Binder mutations at the GreA interface

The target is transcription elongation factor GreA: MTREPVRMTRQGKERLEEQLQYLKTTRREQISEYMGKAIEDGDLRESAAYDEARMQQSENEAKIAEIEAQLERAQIMKDEEIDTSAVGVGARVIVEDAQNKQRTLEIVGSFEVDVLKGKISDASPMGQALLGKRPGESAVWPGPKGNVSLKVISVEYP

The starting minibinder is: SEYELVSFETVRKKLADLYKDPKKAERVARIIKRFYKKKGGRVTRKDLQEEMQRLNRYGIIPAEVIIEFFDN

This is the structural model for those sequences.
Amino acid sequence: MTREPVRMTRQGKERLEEQLQYLKTTRREQISEYMGKAIEDGDLRESAAYDEARMQQSENEAKIAEIEAQLERAQIMKDEEIDTSAVGVGARVIVEDAQNKQRTLEIVGSFEVDVLKGKISDASPMGQALLGKRPGESAVWPGPKGNVSLKVISVEYP
Amino acid sequence: SEYELVSFETVRKKLADLYKDPKKAERVARIIKRFYKKKGGRVTRKDLQEEMQRLNRYGIIPAEVIIEFFDN
């Protein structure tokens, strides 16, 4: 398994390289800053914020290692193998929740995230669950109240 | 309405509804309470939106929680 190629688009490889750079630089600094602010405040609850930041640091390093492993084995797909009817980075996706409420999402890189404008990280559990889905399929991922489900209604690339 | 103040009690109650585990909801609430403390308790809806998006970038609050929190 560790010797098998990881097939991806050229755009997908570039996205992984950008994500890797973000995680190794900007994200590390964000986590360090968060830890530093938690310590400086001297708040009785500073340990909770500090512990959370340490967990994020561990997760960040693990994600870095995973992306590096994928990039080492990357194999670029031919253009005719790419399926633009499926959710990918840059897609405008209409989804429907369990209450039949529709909303428009855009899958973006971590530096472009704006949750309240519907710009969702491709690295988040929500973004990962949506990647590769087609109209009529559902994205399911674990959330704070149990599994969350969104049905993909349409996928467009503007 | 983006300039309207949002009480910390409103945040605490909404988070409790958005998390199955009340201990996890309380940990997130404690992190946000520190933000309230730094603002002198005067937090607008816009301030809260910006802070929650910052916490999402840190991986502390998932996107679906933020979306539901500000839904209506």
């Amino acid at each position: 398994m560790t010797r098998e190629p990881v097939r991806m688009t050229r755009q997908g490889k570039e996205r992984l390289e950008e994500q890797l750079q973000y995680l190794k630089t900007t994200r590390r600094e964000q986590i360090s800053e968060y830890m530093g602010k938690a310590i400086e405040d001297g708040d009785l609850r500073e340990s909770a914020a500090y512990d959370e930041a340490r967990m994020q640091q561990s997760e960040n390093e693990a994600k870095i290692a995973e992306i590096e492993a994928q990039l080492e084995r990357a194999q670029i797909m031919k253009d005719e193998e790419i399926d633009t009817s499926a959710v990918g980075v840059g897609a405008r996706v209409i989804v429907e929740d369990a209450q039949n409420k529709q909303r428009t999402l855009e899958i973006v890189g971590s530096f472009e995230v704006d949750v309240l404008k519907g710009k969702i990280s491709d690295a988040s559990p929500m973004g990962q669950a949506l990647l590769g889905k087609r109209p009529g399929e559902s994205a399911v991922w674990p959330g704070p109240k149990g599994n969350v489900s969104l049905k993909v209604i349409s996928v467009e690339y503007p | 309405s983006e300039y309207e103040l949002v009480s910390f009690e409103t945040v605490r109650k909404k988070l409790a509804d958005l998390y199955k585990d009340p201990k996890k909801a309380e940990r997130v609430a404690r992190i946000i309470k520190r933000f309230y403390k730094k603002k002198g308790g005067r937090v607008t809806r816009k301030d809260l939106q910006e802070e929650m998006q910052r916490l999402n970038r840190y991986g502390i609050i998932p996107a679906e929680v933020i979306i539901e929190f500000f839904d209506n």

All structures and binding effects here are computed predictions, plausible but unmeasured.

With the starting design as the reference, what does R30E/Q53N do? Binder Arg30 in helix 2 has no lasting contact, while Gln53 in helix 3 hydrogen-bonds to target Asp114 and the Val115 and Leu116 backbone. Predicted affinity increases, and this candidate becomes the reference. Glu30 stays unengaged, and Asn53 keeps Asp114 and Val115 but releases Leu116. Binder Asn56, Arg57 and Ala63 gain packing on target Val115, Val113 and Met126, respectively. The shorter amide may allow closer seating, though neither mutation is tested alone.

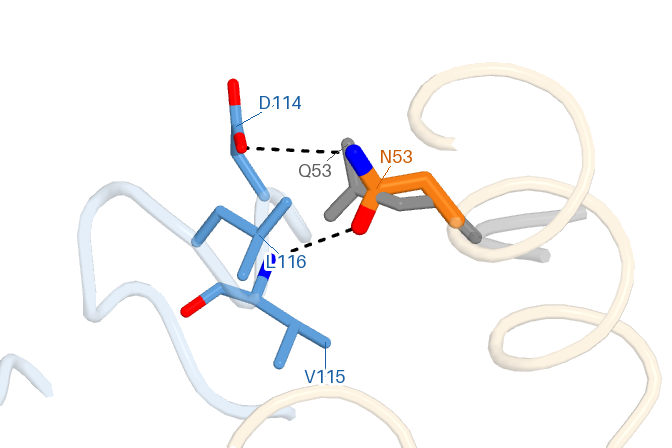
Q53N, with the old side chain gray, the new one orange, and target Asp114, Val115 and Leu116 blue. Only one of the repeated predictions is pictured each time, with dashes for its possible hydrogen bonds; a bond that most other predictions lack is treated as absent in the text.

How does R34N/N53W fare? Binder Arg34 in helix 2 forms a salt bridge with target Asp41, and Asn53 bonds to target Asp114 and Val115. Predicted affinity decreases sharply. No reliable bound arrangement emerges, perhaps because the charge pair is lost and tryptophan is too bulky for asparagine's polar niche.

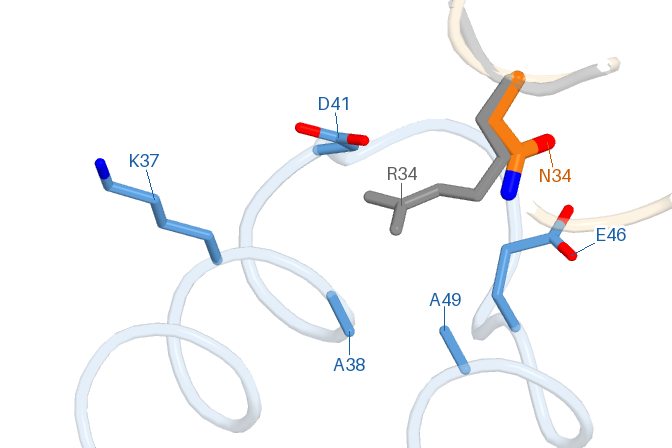
R34N overlaid on the earlier pose, near target Lys37, Asp41 and Glu46.

What follows from D17W/G59H/I60H/I66A? Binder Asp17 in helix 1 grazes target Lys145, loop residues Gly59 and Ile60 meet target Gln56 and Tyr34, and Ile66 in helix 4 rests on target Val115 and Leu116. The result is a large decrease in predicted affinity. The binder's placement becomes uncertain. Histidines may crowd its loop, while alanine offers less hydrophobic surface.

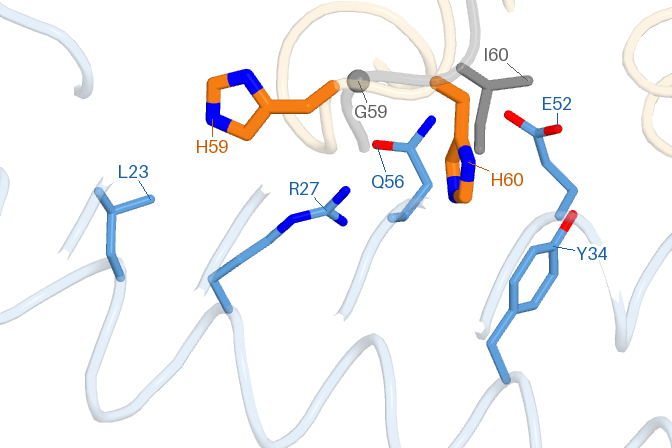
G59H/I60H near target Tyr34, Glu52 and Gln56.

What is the effect of Q49E/I67F? Binder Gln49 in helix 3 lies against target Leu116, and Ile67 in helix 4 against target Arg103 and Val115. Predicted affinity increases, so both mutations join the reference. Glu49 keeps the same partner, while Phe67 adds target Leu105 and Met126, although binder Glu68 loses its salt bridge to target Lys145. The ring probably fills a hydrophobic hollow more completely, but its contribution is not isolated.

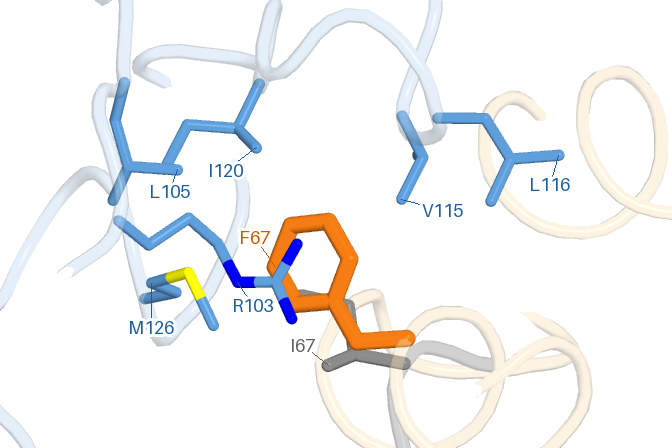
I67F among target Arg103, Leu105, Val115 and Met126.

What happens with E64R/F67W/E68Q/F70E, all in helix 4? Binder Glu64 hydrogen-bonds to target Trp141, Phe67 occupies the hollow, Glu68 brushes target Lys145, and Phe70 covers target Leu116. Predicted affinity decreases greatly, and no dependable complex is modelled. Arginine cannot replace glutamate as a hydrogen-bond acceptor, and tryptophan may overfill the hollow.

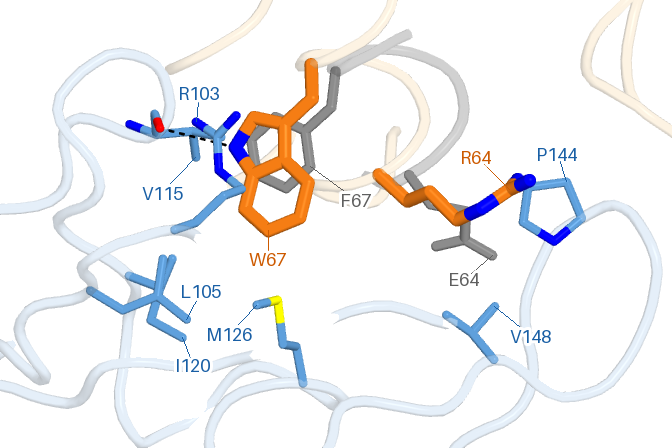
E64R/F67W near target Arg103, Val115, Met126 and Pro144.

How does Y19R/Y58H/E64L/F67V compare? Binder loop residue Tyr19 touches target Pro144, Tyr58 in helix 3 meets target Arg27 and Gln30, Glu64 bonds to target Trp141, and Phe67 sits in the hollow. This candidate shows a steep decrease in predicted affinity and cannot be placed reliably. Leucine's lack of a polar group and valine's short reach are plausible causes.

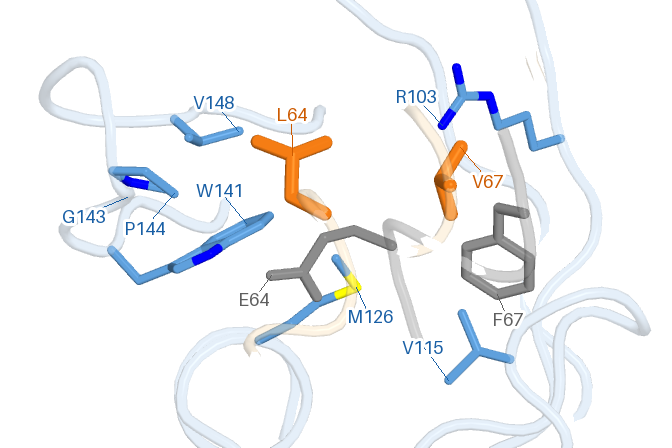
E64L/F67V beside target Val115, Met126, Trp141 and Pro144.

What comes of K20Q/N53F/A63M/N72Q? Binder loop residue Lys20 shares a backbone hydrogen bond with target Pro144, Asn53 bonds to target Asp114, Ala63 in helix 4 nestles against target Val115 and Met126, and terminal Asn72 has no steady partner. Predicted affinity decreases substantially, leaving no trustworthy binding mode. Phenylalanine cannot make asparagine's hydrogen bonds, and methionine may not fit alanine's space.

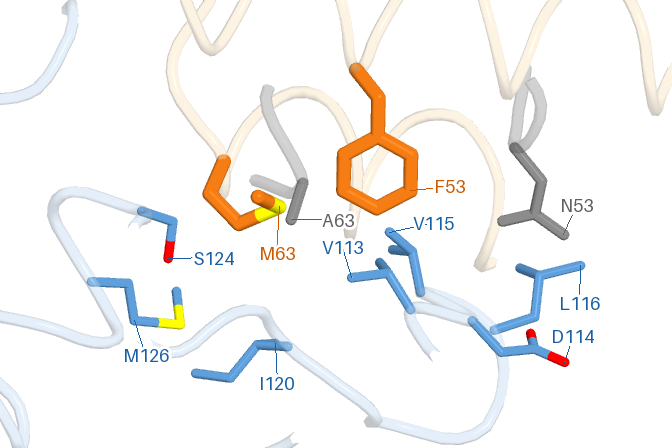
N53F/A63M near target Asp114, Val115 and Met126.

What does I31V/K38V do in helix 2? Binder Ile31 only skims target Tyr34, and Lys38 has no persistent contact. Predicted affinity is essentially unchanged, and the reference stays. Neither valine engages the target, suggesting that little is lost or gained.

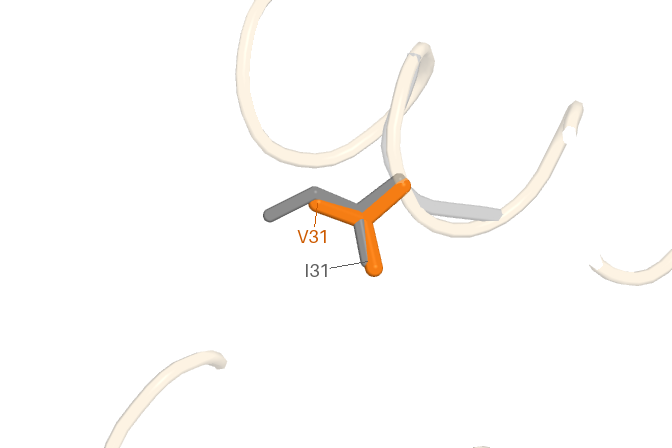
I31V, with the old binder overlaid on the new pose and no target residue close enough to draw.

Where does K38M/E49M/N56L/R57Q lead? Binder Lys38 is unengaged, while Glu49, Asn56 and Arg57 in helix 3 touch target Leu116, Val115 and Val113, respectively, the last through a hydrogen bond as well. Predicted affinity decreases markedly. Met38 finds no partner, and Met49 and Leu56 keep theirs, but Gln57 trades Val113 for a backbone bond to target Arg27. Binder Asn53 also loses target Asp114, and Ala63 loses target Val115, suggesting a loosened hold on this target loop.

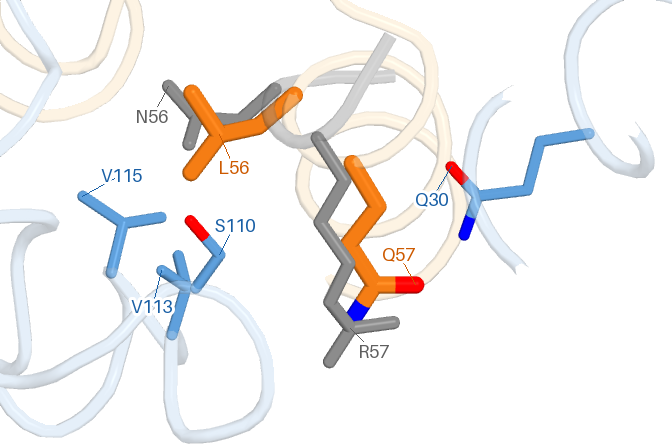
N56L/R57Q with target Gln30, Val113 and Val115.

How does helix 4 respond to A63R/E64R/E68M/F70M? Binder Ala63 touches target Val115 and Met126, Glu64 bonds to target Trp141, Glu68 grazes target Lys145, and Phe70 lies on target Leu116. There is a large decrease in predicted affinity, with no convincing docked structure. Two long, positive side chains may be hard to accommodate against this largely nonpolar surface.

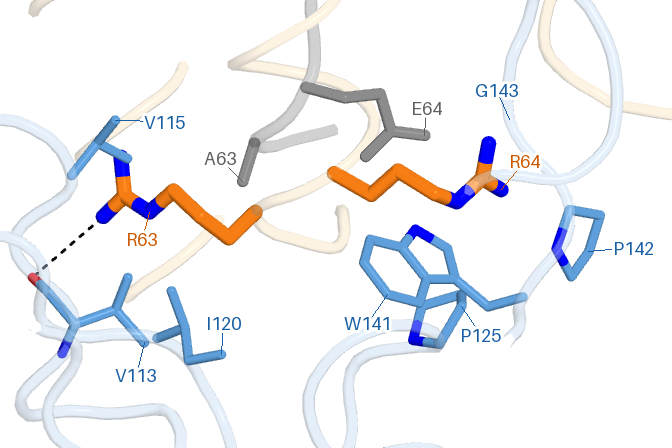
A63R/E64R near target Val115, Ile120 and Trp141.

What about I60T/E64D/V65M/I66M? Binder Ile60 contacts target Tyr34 and Glu52, Glu64 bonds to target Trp141, Val65 touches target Pro144, and Ile66 meets target Val115 and Leu116. Predicted affinity decreases. Both methionines preserve the earlier contacts, but Thr60 disengages and Asp64 only brushes its neighbours. Aspartate keeps the charge yet is probably too short to bond to Trp141.

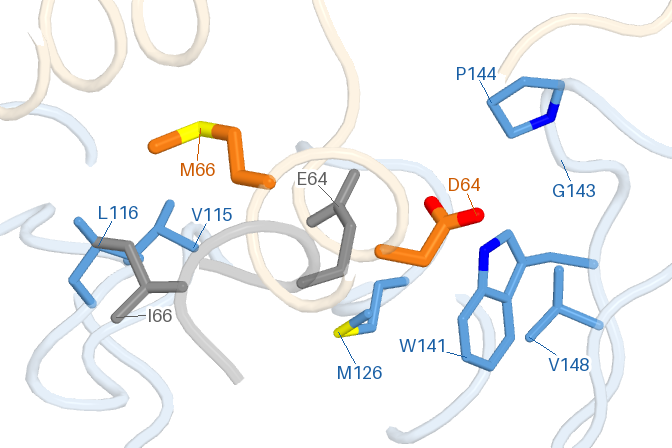
E64D/I66M beside target Val115, Leu116, Trp141 and Pro144.

What results from K13R/K38R/K46R/F70Y? The binder's three lysines, in helices 1, 2 and 3, lack steady contacts, and Phe70 rests on target Leu116. An increase in predicted affinity makes this candidate the reference. Arg38 lies against target Ala48 and forms a salt bridge with target Glu52, while binder Glu68 regains its bridge to target Lys145. Tyr70 keeps Leu116, and Arg13 and Arg46 remain unengaged. Arginine's reach and broad charged tip at position 38 offer a likely explanation, though the four mutations are tested together.

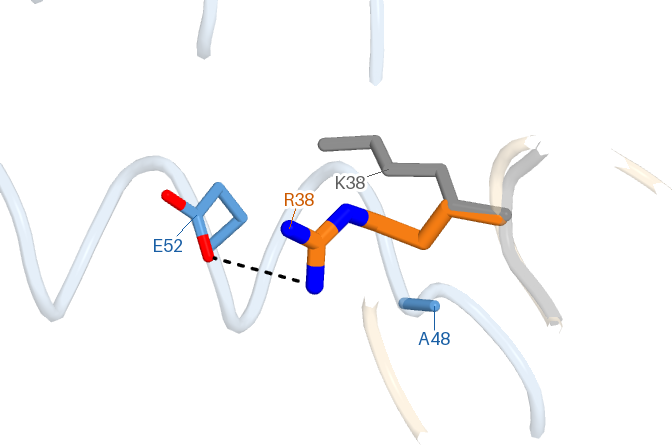
K38R with target Ala48 and Glu52, the old binder overlaid on the new pose.

How does L18I/R38K turn out? Binder Leu18 in helix 1 lightly touches target Pro144 and Lys145, and Arg38 engages target Ala48 and Glu52. Here predicted affinity decreases. Lys38 merely grazes target Met55, consistent with a useful arginine salt bridge. Ile18 keeps its faint contacts, but binder Asp17 loses its backbone bond to Lys145 and binder Pro62 leaves Pro144, so L18I may contribute too.

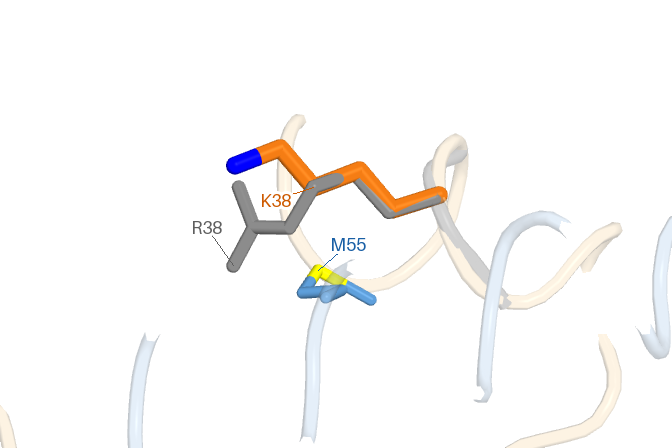
R38K with target Met55, the old binder overlaid on the new pose.

What does R38E/V65W/F67W/Y70K bring? Binder Arg38 pairs with target Glu52, Val65 touches target Pro144, Phe67 fills the hollow, and Tyr70 covers target Leu116. Predicted affinity decreases steeply, and the binder has no well-defined position. Repulsion between Glu38 and target Glu52 could combine with crowding by the tryptophans.

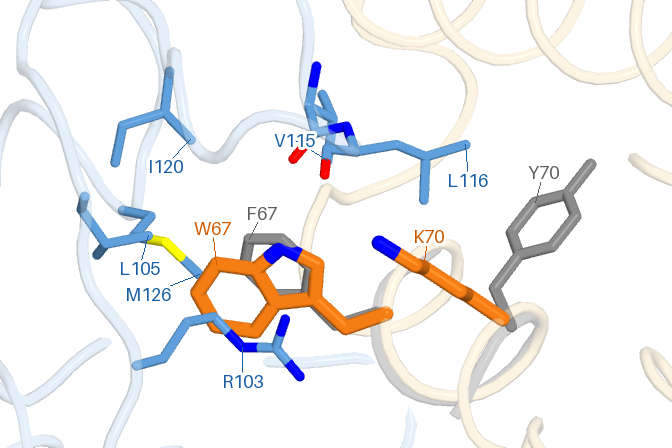
F67W/Y70K overlaid on the earlier pose, near target Leu105, Val115, Leu116 and Met126.

How does N56Y/F67D perform? Binder Asn56 touches target Val115, and Phe67 contacts target Arg103, Leu105, Val115 and Met126. A large decrease in predicted affinity follows, without a credible bound model. Burying aspartate among nonpolar groups is probably costly despite nearby Arg103, and tyrosine may crowd Val115.

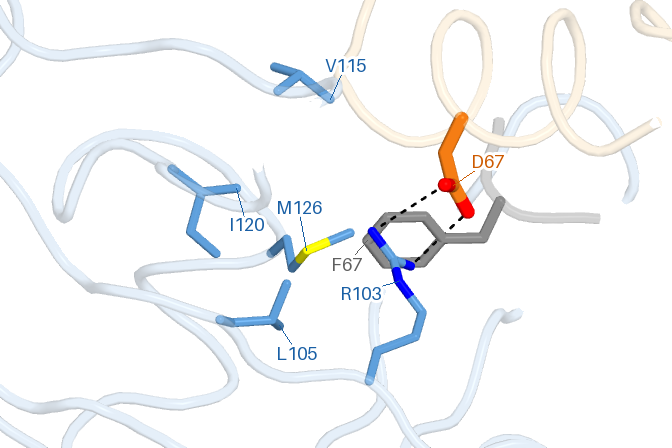
F67D among target Arg103, Leu105, Val115 and Met126.

What happens when helix 3 carries R54G/Y58L? Binder Arg54 skims target Glu52 and Met55, and Tyr58 now leans on and hydrogen-bonds to target Glu59. Predicted affinity decreases. Neither replacement holds a target contact. Leucine lacks tyrosine's hydroxyl and reach, and glycine may also weaken the helix.

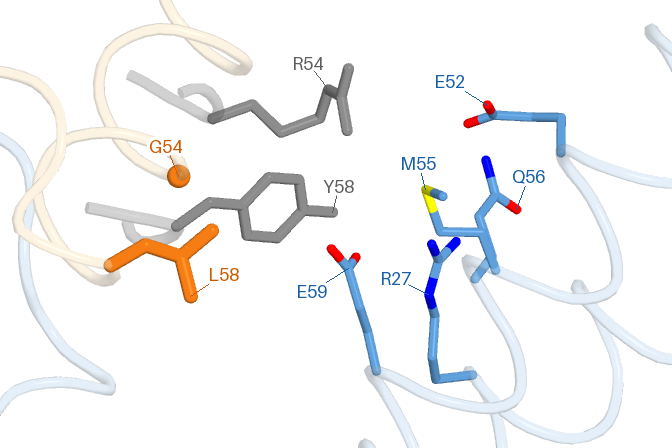
R54G/Y58L near target Glu52, Met55 and Glu59.

What is the outcome of D17Y/K20H/I66E/F67M? Binder Asp17 and Lys20 make backbone bonds to target Lys145 and Pro144, Ile66 touches target Val115 and Leu116, and Phe67 occupies the hollow. Predicted affinity decreases sharply. The binder shifts, losing both backbone bonds and its Arg38 salt bridge. Glu66 gives up target Leu116 and Met67 gives up target Leu105, so poorer hydrophobic packing is one likely cause.

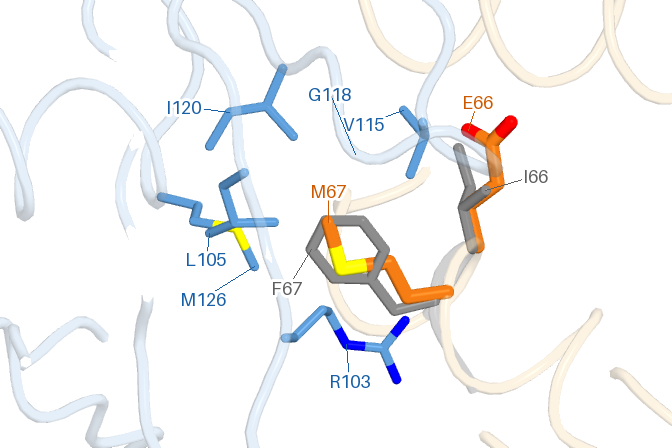
I66E/F67M near target Arg103, Leu105, Val115 and Met126, the old binder overlaid on the new pose.

The best design carries K13R/R30E/K38R/K46R/Q49E/Q53N/I67F/F70Y, with a confidently modelled interface and a large increase in predicted affinity over the start. Its sequence is: SEYELVSFETVRRKLADLYKDPKKAERVAEIIKRFYKRKGGRVTRRDLEEEMNRLNRYGIIPAEVIFEFYDN

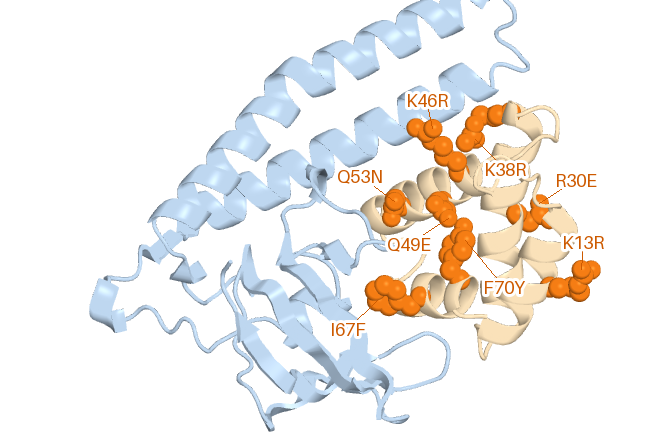
The final complex, with the target pale blue, the binder pale orange and side chains that differ from the start as orange spheres.

The predictions favor a binder whose helices 3 and 4 grip the target loop from Val113 to Leu116 and the hydrophobic surface beside it. On the binder, that means a short amide at 53, a small alanine at 63, a nonpolar residue at 66, phenylalanine at 67 and an aromatic ring at 70. Around this core, they favor binder Glu64 reaching target Trp141, Tyr58 bonding to target Glu59, and salt bridges from Arg38 to target Glu52, Glu68 to target Lys145, and Asp71 to target Lys101 and Arg103. The binder backbone at 17 and 20 holds target Lys145 and Pro144.

Because every candidate combines mutations, preferences at single positions remain inferences. With that caution, the predictions argue against bulky residues at binder positions 53 and 63, charges at 66, 67 or 70, a smaller residue or tryptophan in place of Phe67, and shortening Glu64 or removing its carboxylate.